Designing an antibody against a Clostridium NusG-like protein

The target is a NusG-like N-terminal domain-containing protein from Clostridium, possibly just one domain of it. The binder is an antibody Fv.

Target sequence: MYRDFAEQGICENGRTERKRPGMWYVVQTTVGSEKQIAEKLNRVYSEHADPPCFVLLKERTWRREGIYQIGVEPMFPGYIFVDTEDPQRLEENVHRLAGKAQLLMGGQALAIESSEEILFKELLRGDSQHTVRRFLVQANEAGEIVSAEGILGELLGQIVRKRFRKRVVTLEIPFLGKTHQVELSIRVKDDREKTMKEETI

Starting design: VH: EVQLVQSGAEVKKPGASVKVSCEASGYTFDEFSINWVRQATGQGPEWMGWMLAALGLAGYAQKFQGRVTLTGDTSISTAYMELSSLRSEDTAVYYCARRPRYYRDDPYNGFDLWGRGTLVTVSS VL: DIVMTQSPSILSASVGDRVTITCRASQTIDNNLAWYQQKPAEAPKLLIYKASTLQSGVPSRFSGSGSGTEFTLTISSLQPDDFGIYYCQQNLDNITNFGQGTKVEIK

Co-folded model of the target and the binder:
Amino acid sequence: MYRDFAEQGICENGRTERKRPGMWYVVQTTVGSEKQIAEKLNRVYSEHADPPCFVLLKERTWRREGIYQIGVEPMFPGYIFVDTEDPQRLEENVHRLAGKAQLLMGGQALAIESSEEILFKELLRGDSQHTVRRFLVQANEAGEIVSAEGILGELLGQIVRKRFRKRVVTLEIPFLGKTHQVELSIRVKDDREKTMKEETI
Amino acid sequence: EVQLVQSGAEVKKPGASVKVSCEASGYTFDEFSINWVRQATGQGPEWMGWMLAALGLAGYAQKFQGRVTLTGDTSISTAYMELSSLRSEDTAVYYCARRPRYYRDDPYNGFDLWGRGTLVTVSS
Amino acid sequence: DIVMTQSPSILSASVGDRVTITCRASQTIDNNLAWYQQKPAEAPKLLIYKASTLQSGVPSRFSGSGSGTEFTLTISSLQPDDFGIYYCQQNLDNITNFGQGTKVEIK
């Protein structure tokens, strides 16, 4: 097996080269250009089945005439995430975009914190479109949330704002060492909903 | 190779505390929660709580709220269960078991890997 | 909280028998139910998760069915190695608990 090279002496002098597992790096771009710039970056990774560059999205809920409208928007506007083992290749590719995207550490790729990456993966629950979906909740008659699906059920005590009639809760989410107030969408069993095919805001 | 290795048996007096460790190997510790389950002789399993070391989160069965503390150290892939104010009815075998997290393909799997258990005996 | 109730508490059967154990949840848990087998002096072993999915390495004579509040574990042809205690477990969210158990004895 060529996959056994690490066991057969790819390691020099008895030391194993520390392999960087795929990590999530960030690239900054103009707000509103995230999808287009992620697609351009992914073209240089076309040899892979799964494109490594994506926009972290979330569902957005608002109420109109008793029906909950469901749209999608970036969780962190202006940021593209890159799941890669090769940050140098990412640095080269961003440079080729001639200032349409930039690296945050003066030309070096910046990985998000391990705890940030794990939290975002928990919020995503394996979604193939990198979109944080609405969380099903159970609420009592006073509108207090008593349980929720996914990681939200473990974070109920950390909700900083609840707008239940609008089906929105706000959490403080760490990103790049700073805390962000992020609105996440919830749903209740039997909600009347309409999913929008395009972002409207 | 995939295993949970628990610390050895403990004998304690009433009023003391016990701390049981559970070291994971052969899998990515951060991708699973560690759950603690105890079982007294002749009785069924009793779930005590869960812990997700990667995020510093834990939750507890109501019966144990205030007496049990679940923690973990991701740098050594180890979970800990500490039970305080021990009494004779706390005599049991204490198990750690893993459970998949929400971003895995099958996020609501049962407990597919268990430690061998740690006997805690509380006697005067 | 969700209460898990198993029946029967004790079941005597002969090798080759079809054995059925039931588990009832006090409220719907959809398909979030697991079955475990426990032999003396051992940790529980996962047999079935999501009500009906057989865990890797578990013999095909074990099967599970049900959804909502009522669930069944079936052993199609009881073997000598199958004696022990069987537990159901609800795992709808992070808060979980077990049924009281069903002891299967060889007659």
């Amino acid at each position: 097996m060529y996959r056994d090279f690490a066991e057969q002496g790819i390691c020099e002098n008895g030391r194993t080269e520390r392999k960087r597992p795929g990590m999530w790096y960030v690239v900054q771009t103009t707000v509103g250009s995230e999808k287009q710039i992620a697609e351009k970056l992914n073209r240089v990774y076309s040899e892979h089945a799964d494109p490594p560059c994506f926009v972290l999205l979330k569902e957005r809920t608002w109420r109109r005439e008793g029906i909950y409208q469901i749209g999608v928007e970036p969780m962190f506007p202006g940021y593209i995430f890159v799941d890669t083992e090769d940050p140098q290749r990412l640095e080269e590719n961003v440079h080729r975009l001639a200032g349409k995207a930039q690296l945050l550490m003066g030309g070096q790729a910046l990985a998000i914190e391990s705890s940030e990456e794990i939290l975002f993966k928990e919020l995503l629950r394996g979604d193939s479109q990198h979109t944080v979906r609405r969380f099903l909740v159970q609420a009592n008659e006073a509108g207090e949330i008593v349980s929720a699906e996914g990681i939200l059920g473990e974070l109920l005590g950390q909700i900083v704002r609840k707008r239940f009639r609008k089906r929105v809760v706000t959490l403080e989410i760490p990103f790049l060492g700073k805390t962000h107030q992020v609105e996440l969408s919830i749903r209740v069993k039997d909600d009347r909903e309409k999913t929008m095919k395009e972002e409207t805001i | 190779e995939v295993q949970l290795v628990q610390s050895g048996a403990e004998v304690k007096k009433p009023g003391a505390s016990v701390k049981v460790s559970c070291e994971a190997s052969g899998y990515t510790f951060d991708e699973f929660s560690i759950n603690w389950v105890r079982q007294a002789t002749g009785q069924g399993p009793e779930w005590m709580g869960w812990m997700l070391a990667a995020l510093g989160l834990a939750g507890y069965a109501q019966k144990f709220q205030g007496r049990v503390t679940l923690t973990g150290d991701t740098s050594i892939s180890t979970a800990y269960m500490e039970l305080s104010s021990l009494r004779s009815e706390d005599t049991a075998v204490y198990y750690c078991a893993r459970r998949p997290r929400y971003y895995r393909d099958d996020p609501y799997n049962g407990f597919d890997l268990w430690g061998r258990g740690t006997l805690v005996t509380v006697s005067s | 909280d969700i209460v898990m109730t198993q029946s029967p508490s004790i079941l005597s059967a002969s090798v080759g028998d079809r054995v059925t154990i039931t588990c009832r949840a006090s409220q719907t848990i959809d398909n979030n139910l697991a079955w475990y087998q426990q032999k003396p002096a051992e940790a529980p072993k996962l047999l079935i998760y999501k009500a009906s999915t057989l865990q890797s390495g578990v013999p095909s004579r074990f099967s599970g069915s049900g959804s909502g509040t009522e669930f069944t574990l079936t052993i199609s042809s009881l073997q000598p190695d199958d004696f022990g205690i069987y537990y159901c477990q609800q795992n709808l969210d992070n808060i979980t608990n077990f049924g009281q158990g069903t002891k299967v004895e060889i007659k």

The site is largely helical, spanning target S114 to E122 and I151 to Q158, with loop residues R125, G126 and G150 alongside. Binder residues are marked HC (heavy chain) or LC (light chain) and numbered sequentially along each chain. All structures and binding outcomes here are computer predictions, not measurements. Each step alters the current lead and is compared with it.

1. Q: What happens with HC A54I and HC P107G? In CDR-H2, HC A54 rests against target I118, while HC P107 in CDR-H3 has no lasting contact. A: Computed binding goes up, and this becomes the current lead. HC I54 reaches target S114, S115 and I118, and HC G107 makes no steady contact. The pose shifts, loosening HC D30 from target I118 and HC R101 from target E122. The larger hydrophobic side chain plausibly covers more helix, but neither substitution is tested alone.

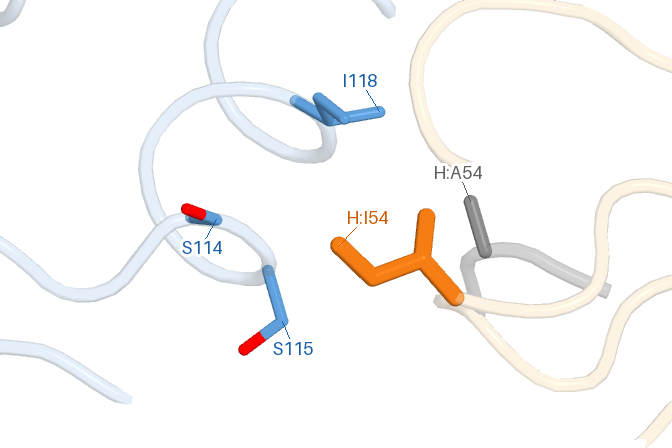
HC A54I beside target S114, S115 and I118, with the old side chain gray, the new one orange and target residues blue. The close-ups each come from a single predicted structure, whose polar contacts are dashed; the text goes by what most predictions agree on, which may be fewer bonds.

2. Q: How do HC Y102W and HC R104L fare in CDR-H3? HC Y102 hydrogen-bonds to the backbone of target E122 and lies against R125; HC R104 has no stable partner. A: Predicted binding is much weaker, and no reliable pose emerges. Tryptophan may be too bulky, or losing the arginine may disturb the loop.

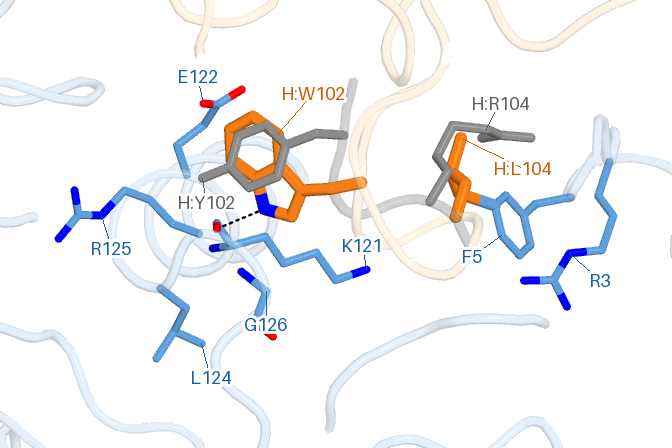
HC Y102W and HC R104L, with target residues including K121, E122 and R125.

3. Q: What does HC L55P do to CDR-H2, where the leucine nestles against target S115, I118 and L119? A: It is predicted to be very harmful. The complex cannot be placed with confidence. Proline has less reach and restricts the backbone, so it probably cannot fill the same space.

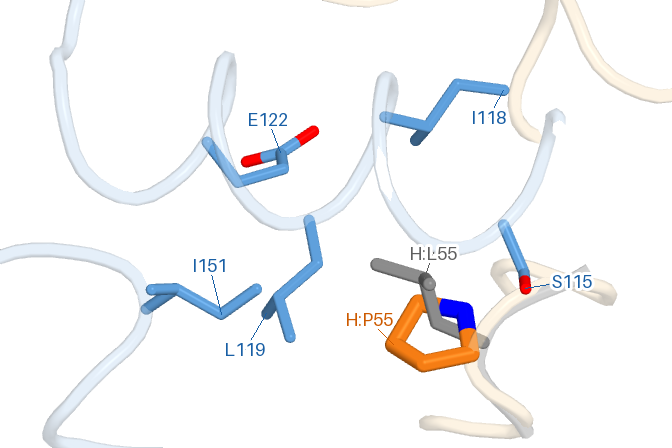
HC L55P overlaid on the earlier pose, near target S115, I118 and L119.

4. Q: HC L52 in CDR-H2 leans on target E122. What follows from HC L52V? A: Computed binding hardly moves, and the current lead stays. The valine only grazes target E154. In the shifted pose, HC R101 packs against target E122 and forms a salt bridge with E154, and the HC Y102 backbone bonds to target E122, while HC L57 leaves target I151. Gains and losses may cancel.

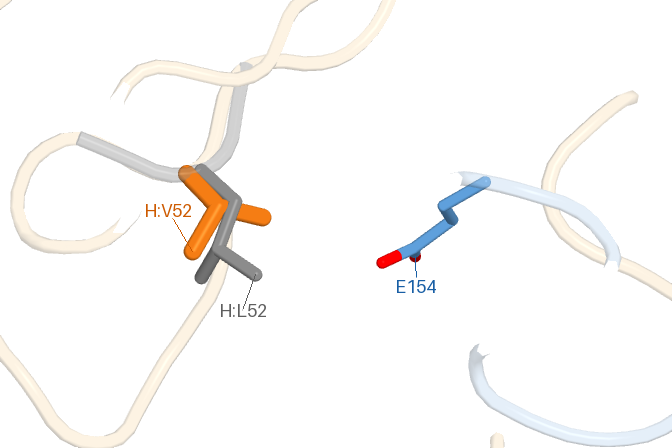
HC L52V near target E154, with the old binder overlaid on the new pose.

5. Q: What is the effect of HC D30S, at a CDR-H1 aspartate that just brushes target I118? A: The variant ranks lower. The serine has no steady contact, the pose moves, and HC L52 comes away from target E122. So faint an original contact does not readily explain the drop.

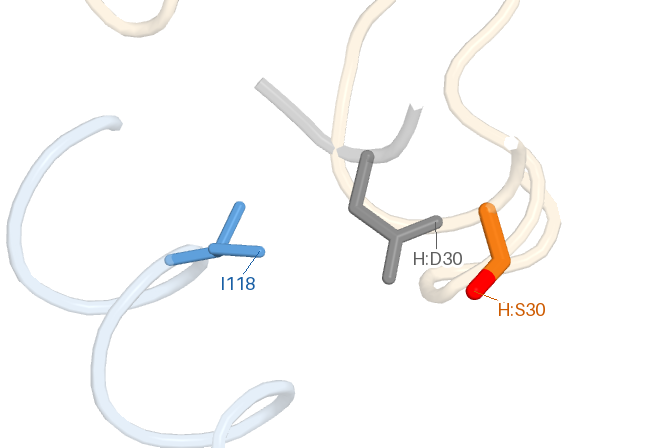
HC D30S near target I118.

6. Q: What about HC Y27F with HC Y102V? HC Y27 in CDR-H1 skims target E7, and HC Y102 meets target R125 and the E122 backbone. A: The pair is predicted to be harmless but brings no gain, and is not kept. The pose shifts and neither new residue holds a contact. The HC Y102 contacts therefore seem dispensable here, and their loss alone is unlikely to explain step 2.

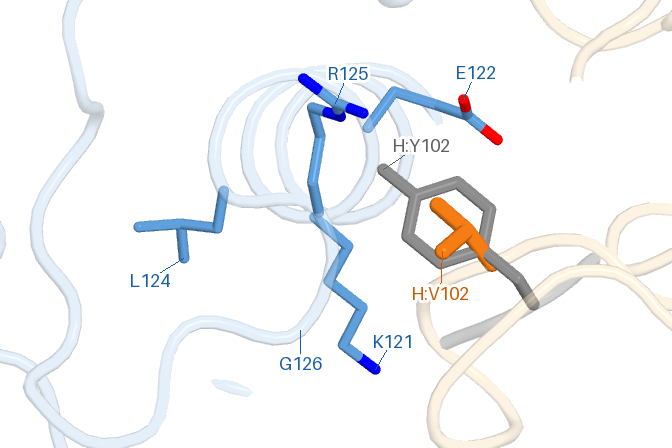
HC Y102V, with target residues including K121, E122 and R125.

7. Q: HC R99 in CDR-H3 has no regular contact with the target. How does HC R99Q compare? A: It outperforms the current lead in silico and takes its place. The glutamine also lacks a target partner, though the pose adjusts. Contacts do not explain the gain; removing the charge may change how the loop sits.

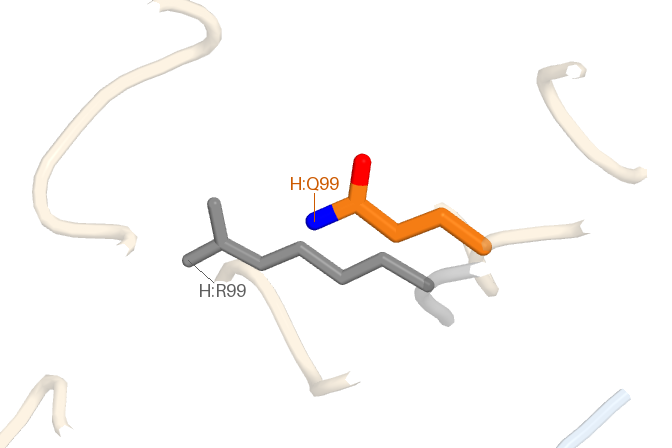
HC R99Q, with no target residue near enough to draw.

8. Q: What comes of HC L55M, replacing the leucine that meets target S115, I118 and L119? A: Computed binding goes down sharply, leaving no dependable pose. Methionine is hydrophobic and similar in size, but unbranched and more flexible, which suggests that shape matters at this spot.

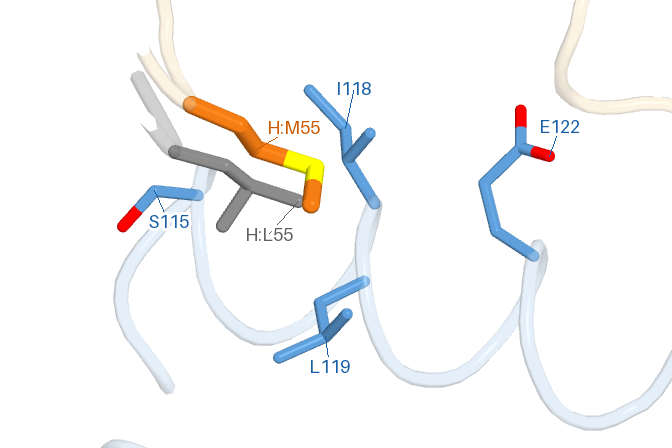
HC L55M near target S115, I118, L119 and E122.

9. Q: HC L52 now makes only glancing contact with target E122. What does HC L52F do? A: Predicted binding is stronger, giving a new current lead. The ring lies against target I118 and E122. As the pose shifts, HC R101 gains a salt bridge to target E154, and HC Y102 gains packing on target I151 and a backbone hydrogen bond to E122; HC L55 gives up target I118. Valine brought similar polar contacts without benefit, so the ring's broader packing is the likelier cause.

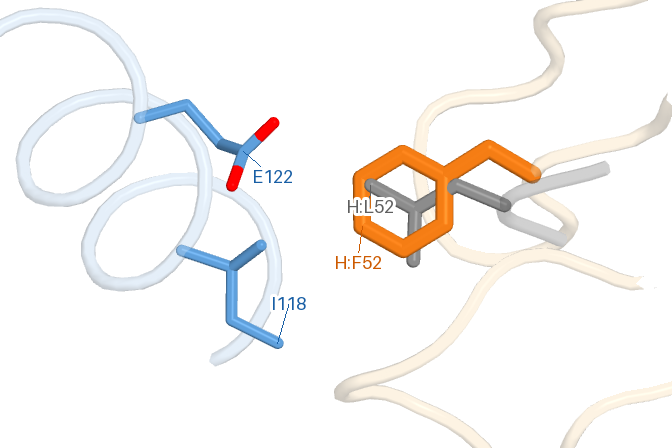
HC L52F beside target I118 and E122.

10. Q: How does HC L55S fare, with the leucine now against target S115 and L119? A: It ranks far lower. The binder adopts a different pose, in which the serine has no steady contact. Small and polar, serine presumably cannot cover target L119. Like proline and methionine, it lacks leucine's branched hydrophobic tip.

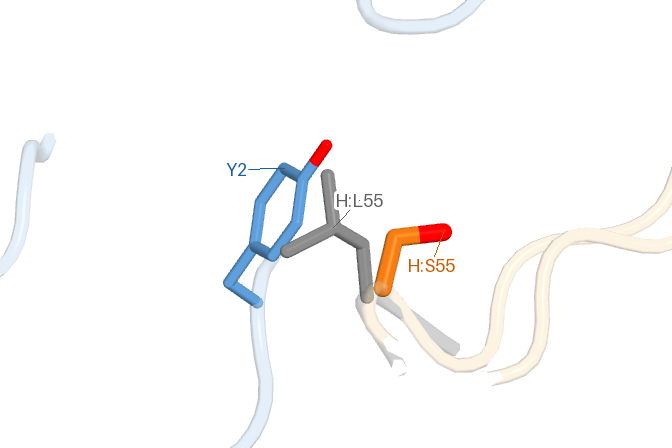
HC L55S near target Y2, with the old binder overlaid on the new pose.

11. Q: What happens with HC F111L, at a CDR-H3 position with no lasting target contact? A: Predicted binding is essentially unchanged, so the current lead stands. The leucine likewise has no partner. LC N94 in CDR-L3 gains a hydrogen bond to target E154, which apparently adds little.

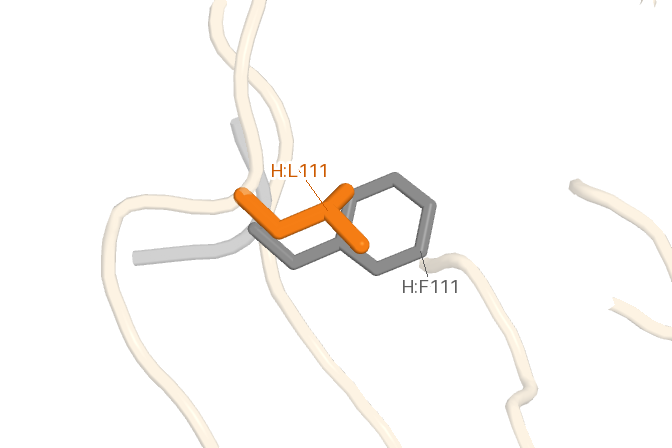
HC F111L, with no target residue close enough to show.

12. Q: How do HC Y103E and HC D106V affect CDR-H3? HC Y103 packs against target K121 and E122, with a backbone hydrogen bond to the latter; HC D106 has no steady contact. A: The variant underperforms in silico. The glutamate finds no partner, and the valine just reaches target R125. The pose shifts, breaking the HC R101 salt bridge to target E154 and the HC Y102 backbone bond to target E122. HC L55 trades target S115 for I118, and LC N94 bonds to target E154. Repulsion from target E122 is plausible, but either substitution could be responsible.

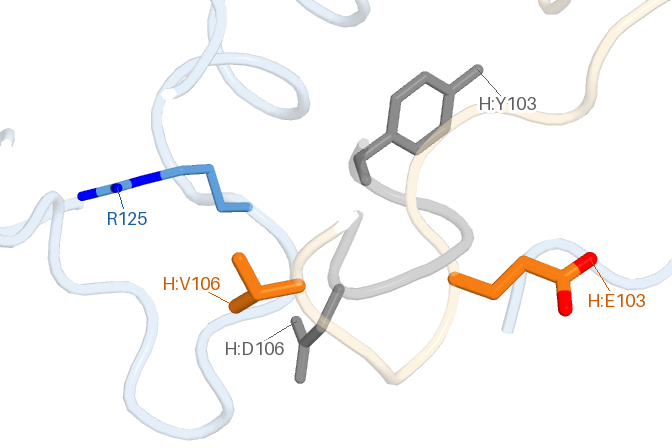
HC Y103E and HC D106V, with target R125 and the old binder overlaid on the new pose.

13. Q: What results from HC A58S and LC N94G? HC A58 in CDR-H2 has no stable contact, while LC N94 rests on target E154. A: The variant ranks about level and is set aside. The pose moves, and neither replacement holds on to the target. This light-chain contact appears optional.

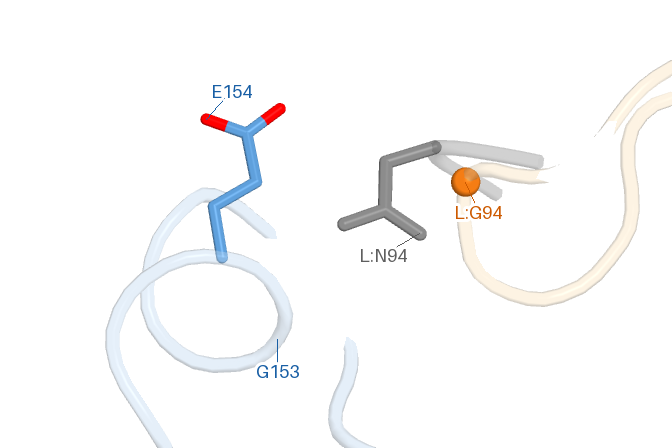
LC N94G near target G153 and E154.

14. Q: What about HC Y103A with LC N31D? HC Y103 engages target K121 and E122, and LC N31 in CDR-L1 has no regular partner. A: Computed binding holds about steady, and the current lead remains. The alanine grazes target I118 and K121; the aspartate has no steady contact. In the shifted pose, HC Y102 leaves target G150 and picks up K121 and G126, perhaps compensating. HC L55 again trades target S115 for I118, and HC R101 loses its salt bridge to target E154. Losing the ring and that bridge thus seems insufficient to explain step 12.

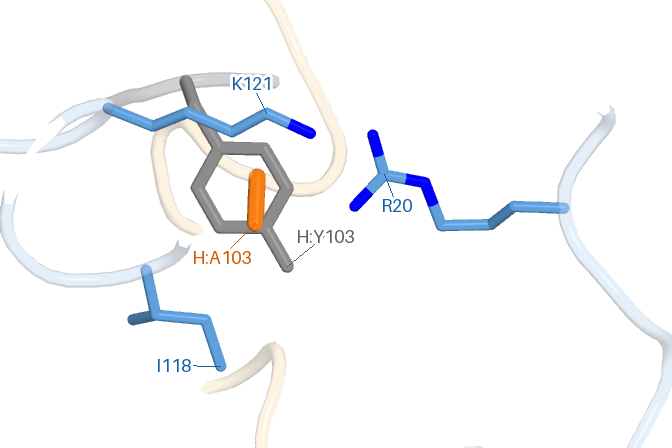
HC Y103A near target R20, I118 and K121, with the old binder overlaid on the new pose.

15. Q: HC R101 packs against target E122 and forms salt bridges with both E122 and E154. What does HC R101K do? A: Predicted binding is far weaker. Lysine keeps the packing and the bridge to target E154, but not the bridge to E122. HC Y102 loses target I151 and E154, although LC N94 gains a hydrogen bond to target E154. Arginine's broad guanidinium group can probably span both glutamates in a way that lysine's single amine cannot.

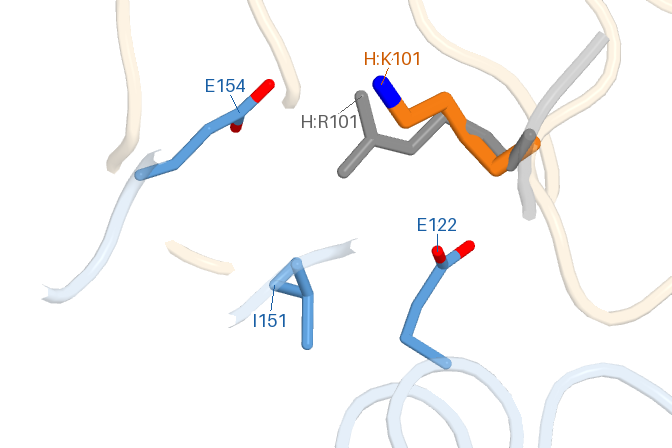
HC R101K with target E122, I151 and E154.

The best design overall comes from step 9 and carries HC L52F, A54I, R99Q and P107G. It ranks far higher than the start, with a confidently predicted interface.

Final design: VH: EVQLVQSGAEVKKPGASVKVSCEASGYTFDEFSINWVRQATGQGPEWMGWMFAILGLAGYAQKFQGRVTLTGDTSISTAYMELSSLRSEDTAVYYCARQPRYYRDDGYNGFDLWGRGTLVTVSS VL: DIVMTQSPSILSASVGDRVTITCRASQTIDNNLAWYQQKPAEAPKLLIYKASTLQSGVPSRFSGSGSGTEFTLTISSLQPDDFGIYYCQQNLDNITNFGQGTKVEIK

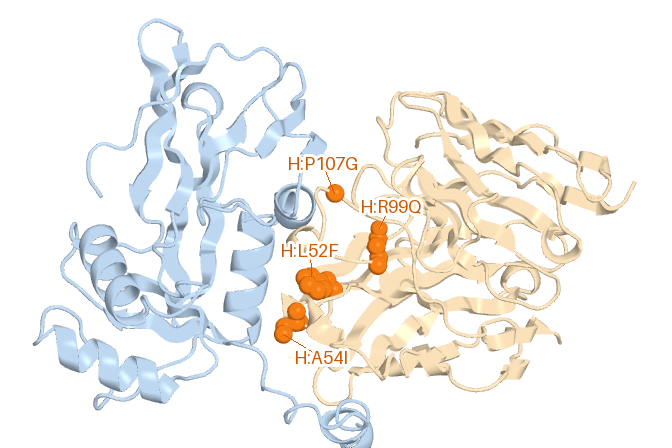
The final complex, with the target pale blue, the binder pale orange and side chains that differ from the start as orange spheres.

The predictions favor a hydrophobic CDR-H2 against target S114 to E122: an aromatic ring at HC 52, leucine at HC 55 and, less certainly, isoleucine at HC 54. HC W50 and HC L57 add packing on target E154 and L155. In CDR-H3 they favor arginine at HC 101, between target E122 and E154. Away from the main contacts, they prefer glutamine to arginine at HC 99 and aspartate to serine at HC 30.

The tyrosines at HC 102 and 103 make many contacts yet seem replaceable by smaller hydrophobic residues, and LC N94 appears to matter little. The predictions argue against proline, methionine or serine at HC 55, lysine at HC 101, and the pairs HC Y102W with R104L and HC Y103E with D106V.